Mutations in a minibinder against cysteine dioxygenase type I

The target is cysteine dioxygenase type I from Alphaproteobacteria.

Target sequence: MPKEGIPSFQSTINIASLVQEACTAVACAAPDCHKDEIAHLMEHVLPRIQLEDFADTPVNTRGYRRKVLYAHPSGFFSVLQLEWQPGAETPVHGHNAWGCVGVISGEIGCETYDRCDASEGGVRSNGKITAGAGAVATVNPNPEGIHRLFNPTDKVATTLHIYGMDLSANPCAVNVTYGSSAHRN

Starting binder sequence: GPKFDTPEEEERFDRYIDIYSVMKLRAKQNPGLRGAVDEFARRLNRTDDPAEADRIFEEFLAEVRRIEQ

The predicted pose of the binder on its target:
């Protein structure tokens, strides 16, 4: 059974504390271990995490919004918080770095794809899953980790994302869009 | 979120929102930017016209330059 939803016996943790723990994890590990260290950290902190208020952050034309919460000065990772209106979805995309996504509340659907030159847009679907609060998943850089995220429910969903690159100048820089010229996430 | 007539207009609007996200992060380190960044979001939230969104963005950039000069 998934571990999602299990109450923490420790106090809540804010974004600054998550960032400090993530900084320690990457400082103590070789770069090719950073994804797994961050995924492990995410699994432990998700039940306790206290997120920032979105306040006036605009919702984009695809129905979601995001904040860049932190970008490591050496470019080792960036932390983003996302909120998904019912029916929101990303384009089909890969990633220019490793990524780690945790579901804080609500549910998020994930459709995965493989490269397929014969298919329209150069990708073919592998299937879909959905996951609720507490779920953590990772992606490897392109050409692996091609997916589309979406909110299939009638409730708002919230996720936390950590990517292995500097997104302080452009939060879309991690994404490699596939198919027609749809919106970037 | 708003809907526009073309994918290009939607993509441009979504880029403005991404720039807001970056500037919100910068405003944590530069409190003098906070008012301009908050006003940018408020104006984007009130428009469904792509030409107005372009003007909002241009005026925002001009204000940021003024503050950082």
């Amino acid at each position: 059974m998934p571990k999602e939803g299990i109450p923490s016996f420790q106090s809540t943790i804010n974004i600054a504390s998550l960032v400090q723990e993530a900084c320690t994890a990457v400082a103590c590990a070789a770069p090719d271990c950073h994804k797994d260290e961050i995924a492990h950290l995410m699994e432990h902190v998700l039940p306790r995490i206290q997120l920032e208020d979105f306040a006036d952050t605009p919702v984009n034309t695809r129905g979601y919004r995001r904040k860049v919460l932190y970008a490591h000065p050496s470019g080792f990772f960036s932390v983003l918080q996302l909120e998904w209106q019912p029916g929101a979805e990303t384009p089909v995309h890969g990633h220019n770095a490793w990524g780690c996504v945790g579901v804080i509340s609500g549910e998020i659907g994930c459709e995965t794809y493989d490269r397929c030159d014969a298919s329209e847009g150069g990708v073919r679907s592998n299937g879909k899953i959905t996951a609720g609060a507490g779920a953590v998943a990772t992606v490897n850089p392109n050409p692996e980790g091609i997916h589309r995220l979406f909110n299939p429910t009638d409730k708002v969903a919230t996720t936390l994302h950590i990517y292995g690159m500097d997104l302080s100048a452009n939060p879309c820089a991690v994404n490699v869009t596939y198919g027609s010229s749809a919106h970037r996430n | 979120g708003p809907k526009f007539d073309t994918p290009e207009e939607e993509e441009r609007f979504d880029r403005y929102i991404d720039i807001y996200s970056v500037m919100k992060l910068r405003a944590k380190q530069n409190p003098g930017l906070r008012g301009a960044v908050d006003e940018f979001a408020r104006r984007l939230n009130r428009t469904d016209d792509p030409a107005e969104a372009d003007r909002i963005f241009e005026e925002f950039l001009a204000e940021v330059r003024r503050i950082e000069q």

All structures and mutation effects described here are computational predictions, not measurements.

Variant 1 makes the mutation L25F in the binder's first helix, where leucine rests against target strand residues V68 and L69. Predicted binding is about the same, and the starting design is kept. The ring also reaches target Y70, A71 and S168, so there appears to be room for it, although the wider contact brings no clear gain.

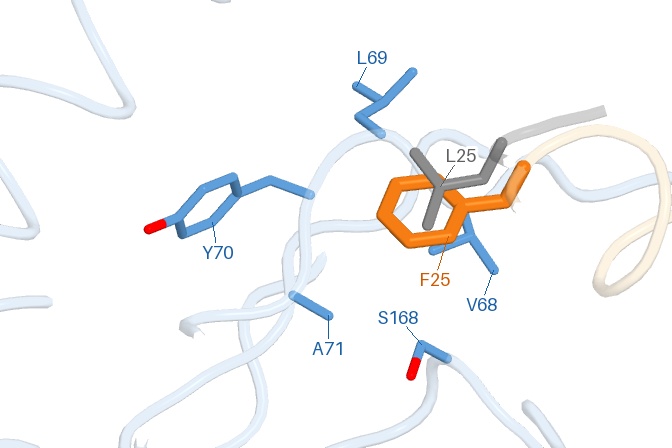
L25F beside target V68, L69, Y70, A71 and S168, with the old side chain in gray, the new one in orange and target residues in blue. Only one of the repeated predictions is pictured each time, with dashes for its possible hydrogen bonds; the text goes by what most predictions agree on, which may be fewer bonds.

Variant 2 combines E11K, K28G and A41V. Binder E11 and K28 form salt bridges with target R184 and E52, respectively, while A41, in the second helix, lies against target D56 and P58. The variant scores far below the starting design, and no reliable binding arrangement emerges. Charge reversal, a lost salt bridge, a helix-loosening glycine and added bulk could each contribute.

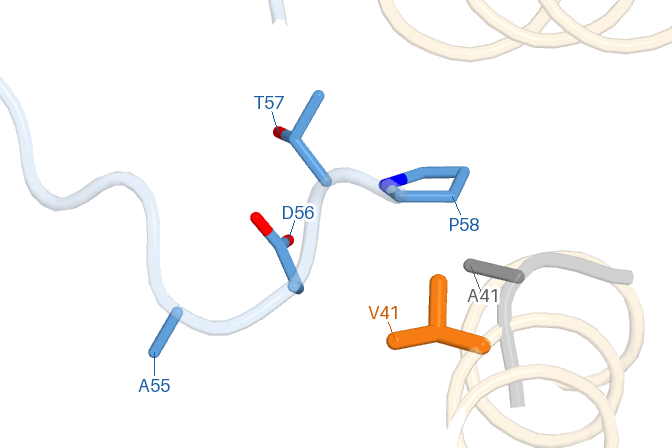
A41V with target A55, D56, T57 and P58.

Variant 3 carries D14E alone. Binder D14, in the first helix, contacts target loop residues N60 and T61 and hydrogen-bonds to both the backbone and side chain of T61. Predicted affinity is much lower, and the binder cannot be placed with confidence. Glutamate keeps the charge but is one methylene longer, which suggests that these hydrogen bonds depend on the short reach of aspartate.

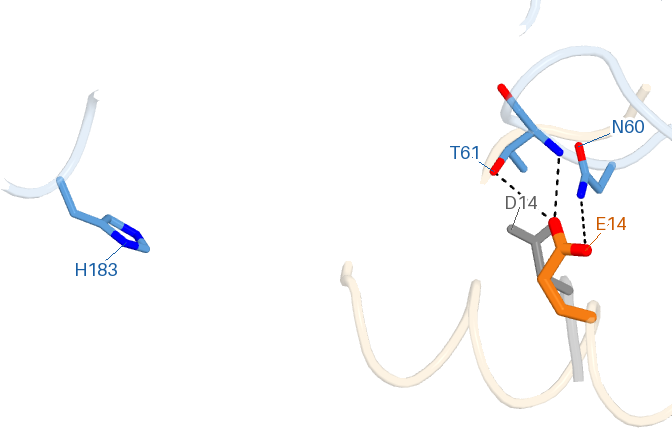
D14E with target N60, T61 and H183.

Variant 4 introduces E10H, Y20N and L25Q. The original residues contact target T61 and H183 (E10), T57 and P58 (Y20), and V68 and L69 (L25). The combination is computed to be strongly unfavorable relative to the starting design. The binder shifts, with H10 hydrogen-bonding to target T61 and F13 settling against it, while N20 and Q25 only graze the target. Polar amides may cover these largely nonpolar patches poorly, but no single mutation can be blamed.

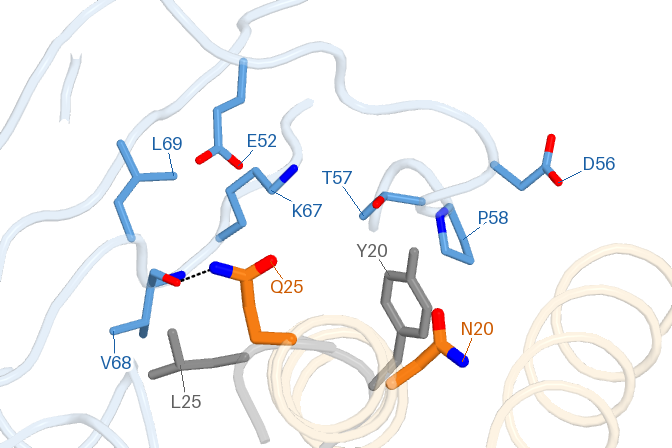
L25Q and Y20N with target T57, P58, V68, L69 and nearby residues.

Variant 5 brings together F13M, L25M and K28S. Binder F13 only brushes target V59 and T61, L25 meets target V68 and L69, and K28 pairs with target E52. Predicted binding is far weaker than for the starting design, and the placement becomes uncertain. Serine cannot keep the salt bridge, though the flexible methionines may also matter.

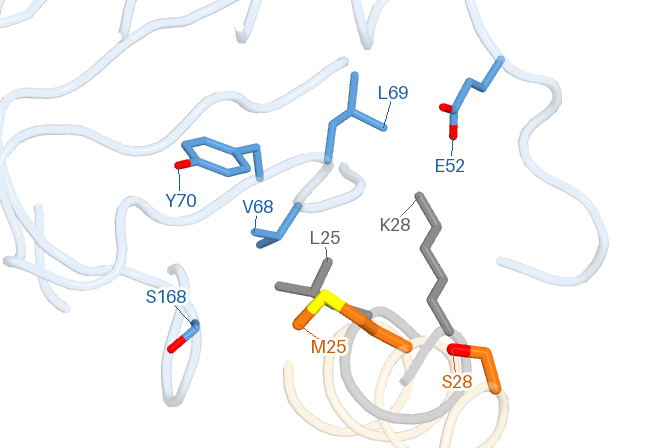
L25M and K28S with target E52, V68, L69, Y70 and S168.

Variant 6 contains P7I, E11F and D14S. Binder P7 makes slight contact with target H183, E11 pairs with target R184, and D14 hydrogen-bonds to target T61. This variant also scores far below the starting design and yields no dependable complex. Losing D14 is a plausible cause given variant 3, but the E11 salt bridge is removed too.

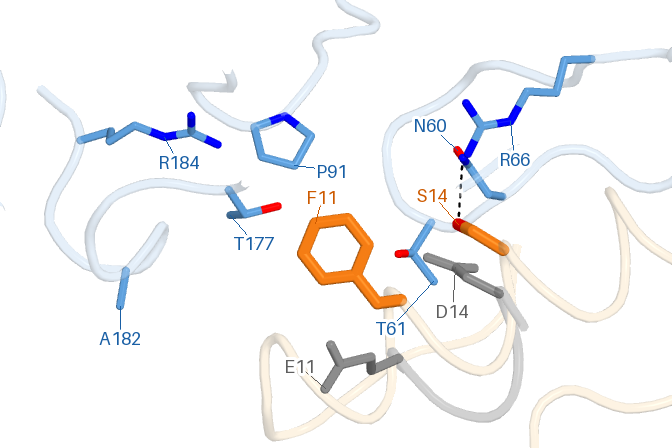
D14S and E11F with target N60, T61, R184 and nearby residues.

Variant 7 makes the single mutation Y20S, removing a ring that lies over target T57 and P58. Predicted affinity is essentially unchanged, and the starting design stays. Serine scarcely reaches P58, but binder K3 now contacts target T61, and S21 hydrogen-bonds to the backbone of target V68. Either the ring contributes little or these contacts compensate.

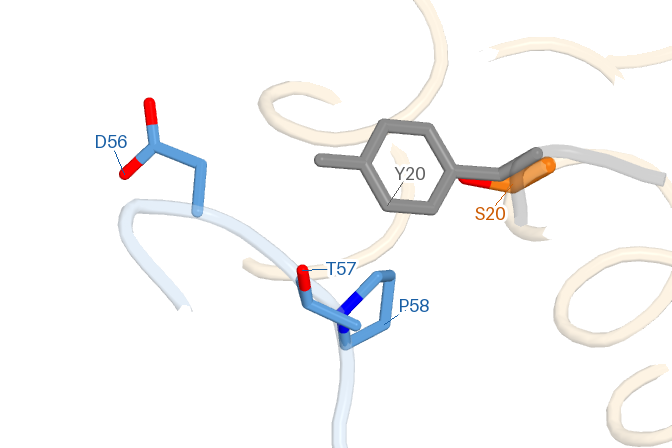
Y20S with target D56, T57 and P58.

Variant 8 carries I17V, in the first helix, where isoleucine sits against target P58 and N60. It is predicted to bind more tightly than the starting design and becomes the best design so far. Valine keeps the same contacts, while binder S21 loses its hydrogen bond to the backbone of target R66 and A41 loses contact with target D56. The contacts do not explain the gain, although a smaller side chain may fit this loop more comfortably.

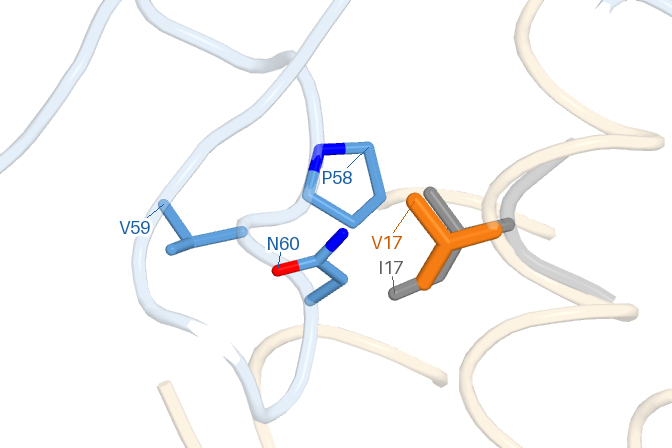
I17V with target P58, V59 and N60.

Variant 9 adds F4Q, V17Y and V22M to the I17V design. Binder F4, in the N-terminal loop, touches target T61, V17 meets target P58 and N60, and V22 nestles against target V68 and the S168 to P171 loop. Predicted binding is much weaker, with no trustworthy placement. Crowding by tyrosine would fit the preference for valine over isoleucine at position 17, but its effect is not isolated.

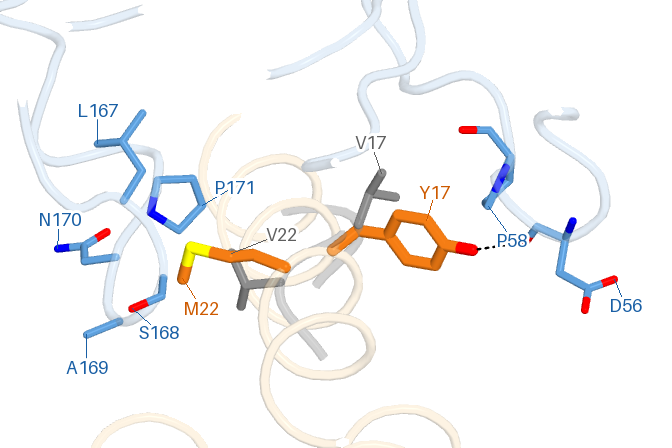
V22M and V17Y with target D56, P58 and L167 through P171.

Variant 10 combines D18E, Y20F and K28S. Binder D18 forms a salt bridge with target R66 and touches P171, Y20 covers target T57 and P58, and K28 pairs with target E52. The variant scores far below the best design so far. E18 keeps the salt bridge but touches target C172 instead of P171, F20 keeps the ring contacts, and S28 makes no lasting contact. Target D56 gains a salt bridge from binder K24 but also lies near the like-charged D38. That repulsion, the lost E52 pairing and reduced contact at binder V17 and V22 may all contribute.

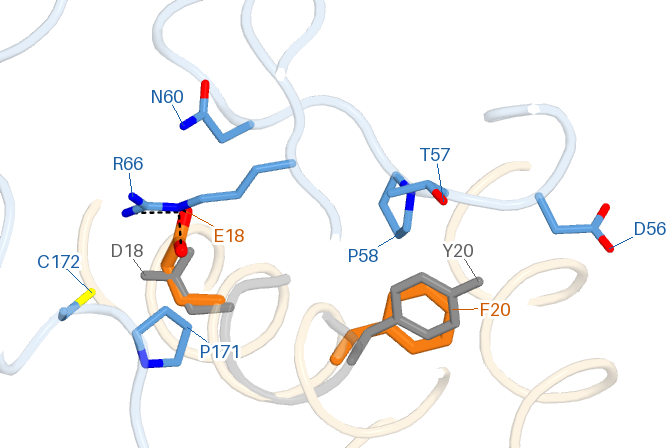
D18E and Y20F with target T57, P58, R66, P171, C172 and nearby residues.

Variant 11 introduces E10N, V22S and N45Y. Binder E10 touches target T61, and V22 meets target V68 and the S168 to P171 loop. N45, in the second helix, contacts target P58 and hydrogen-bonds to the D56 backbone. Predicted affinity is far lower than for the best design so far. N10 still touches T61 and S22 hydrogen-bonds to the backbone of target L167, but Y45 loses the D56 hydrogen bond. Binder F4 and V17 also lose their contacts, suggesting a poorer fit along the target's P58 to T61 loop.

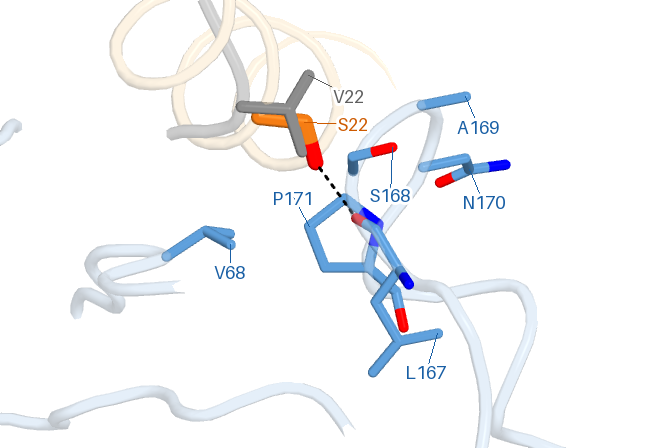
V22S with target V68 and L167 through P171.

Variant 12 contains G1M, V22L and L25F. Binder G1 skims target V59 and N60, V22 lies against target V68 and the S168 to P171 loop, and L25 touches target V68 and Y70. The set is computed to be strongly unfavorable against the best design so far. M1 finds no stable partner, L22 loses target N170 and P171, and F25 adds target L69. The binder shifts and sheds contacts with target T57, P58 and N60. Because L25F was tolerated alone in the starting design, the other mutations or their combination are likelier causes.

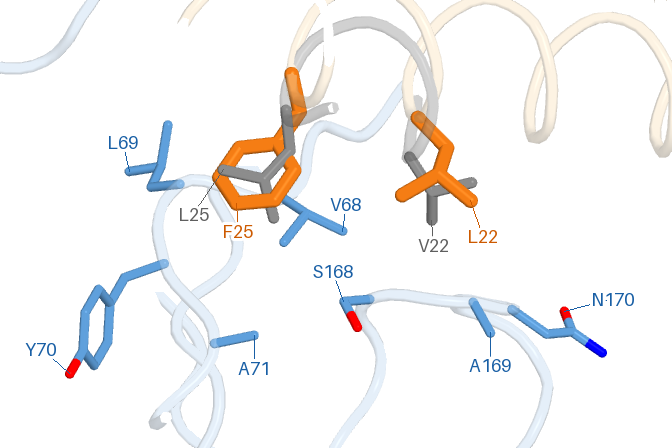
V22L and L25F with target V68 through A71 and S168 through N170.

Variant 13 makes the mutations E10D, D14T and D18N. These binder acids respectively touch target T61, hydrogen-bond to T61 and pair with target R66. The variant is predicted to bind far more weakly than the best design so far, and its position is unresolved. It probably disrupts both the T61 hydrogen bonds and the R66 salt bridge.

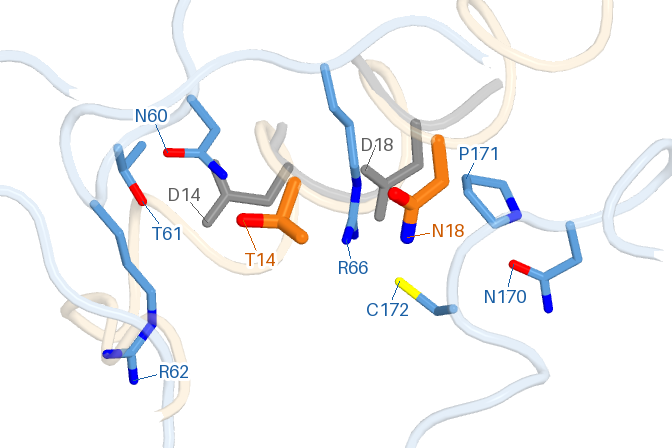
D14T and D18N laid onto the earlier design's pose, with target N60, T61, R66, P171 and nearby residues.

Variant 14 combines E10L, V22T and N45R. Binder E10 contacts target T61, V22 meets target V68 and the S168 to P171 loop, and N45 touches target P58 and hydrogen-bonds to the D56 backbone. It scores well below the best design so far, by a large margin. L10 retains T61, but T22 keeps only S168 and R45 just brushes D56. Binder L25 and A41 lose target V68 and P58, respectively, so the interface appears to loosen along both helices.

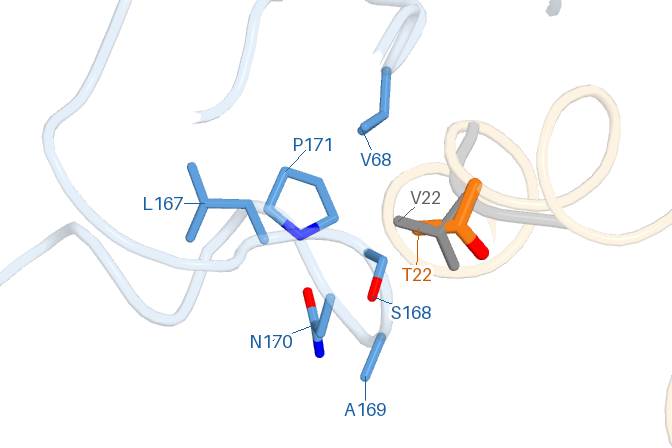
V22T with target V68 and L167 through P171.

Variant 15 introduces S21N, K24D and L25F along the first helix. Binder S21 lightly touches target R66, K67, V68 and P171, K24 grazes target K67, and L25 contacts target V68 and Y70. Predicted binding is stronger, and this becomes the best design so far. N21 rests against R66 and hydrogen-bonds to its backbone, D24 forms a salt bridge with K67, and F25 spans target V68 through A71 and S168. These gains plausibly outweigh reduced contact at binder D18 and V22 and the approach of binder K28 to the like-charged K67. L25F alone was neutral in the starting design, so the polar mutations may matter, but neither is isolated.

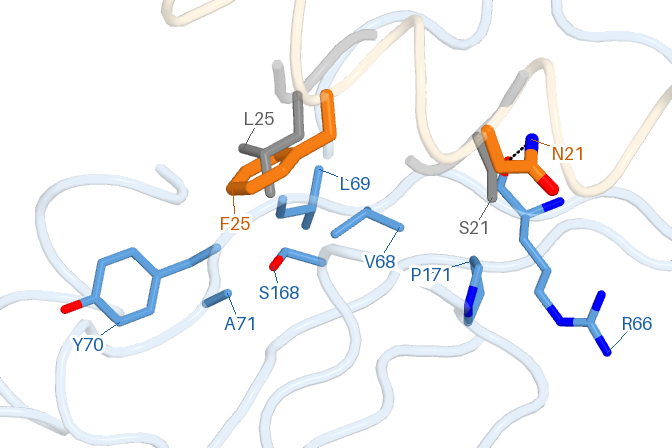
L25F and S21N with target R66, V68 through A71, S168 and P171.

Variant 16 adds V22E to this design, in which binder V22 touches target A169 and P171. Predicted affinity is about the same, and the mutation is not carried forward. E22 keeps only A169, and binder N21 loses its hydrogen bond to target R66. Neither that bond nor a nonpolar residue at position 22 appears essential here.

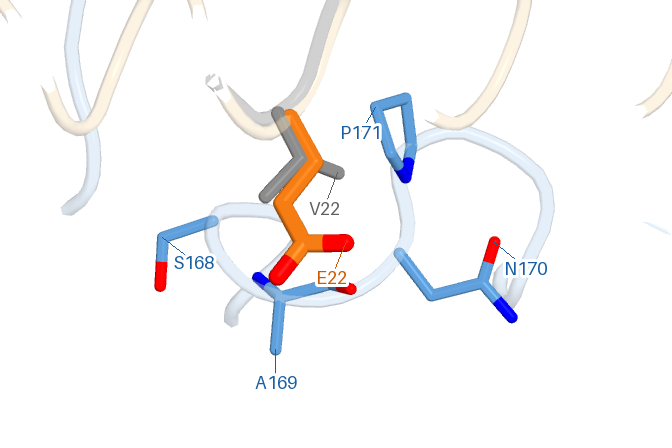
V22E with target S168, A169, N170 and P171.

The best design overall is variant 15, which carries I17V, S21N, K24D and L25F. It scores far above the starting design, and its interface is predicted with confidence.

Final binder sequence: GPKFDTPEEEERFDRYVDIYNVMDFRAKQNPGLRGAVDEFARRLNRTDDPAEADRIFEEFLAEVRRIEQ

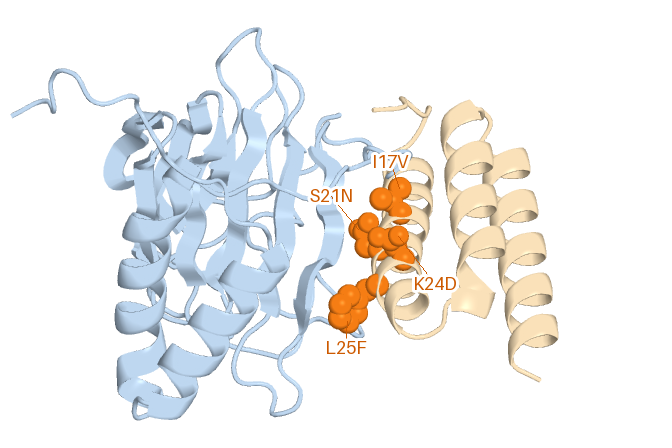
The final complex, with the target in pale blue, the binder in pale orange and side chains that differ from the start as orange spheres.

Against this target, the predictions favor a binder helix that joins the P58 to T61 loop with the R66 to A71 strand. The clearest preferences are aspartate at binder position 14, hydrogen-bonded to target T61, and compact valine at 17, against target P58 and N60. Along the strand, they favor N21 by the R66 backbone, an acid at 24 facing K67 and phenylalanine at 25 over the nonpolar patch, with the evidence applying to these mutations as a group. Positions 20 and 22 each tolerate a polar replacement made alone.

The predictions also favor keeping binder D18 opposite target R66, K28 opposite target E52, and A41 and N45 beside target D56, although these were changed only in combinations. Above all, they argue against replacing D14, even with glutamate. More tentatively, they discourage bulk at position 17 and the loss of established salt bridges.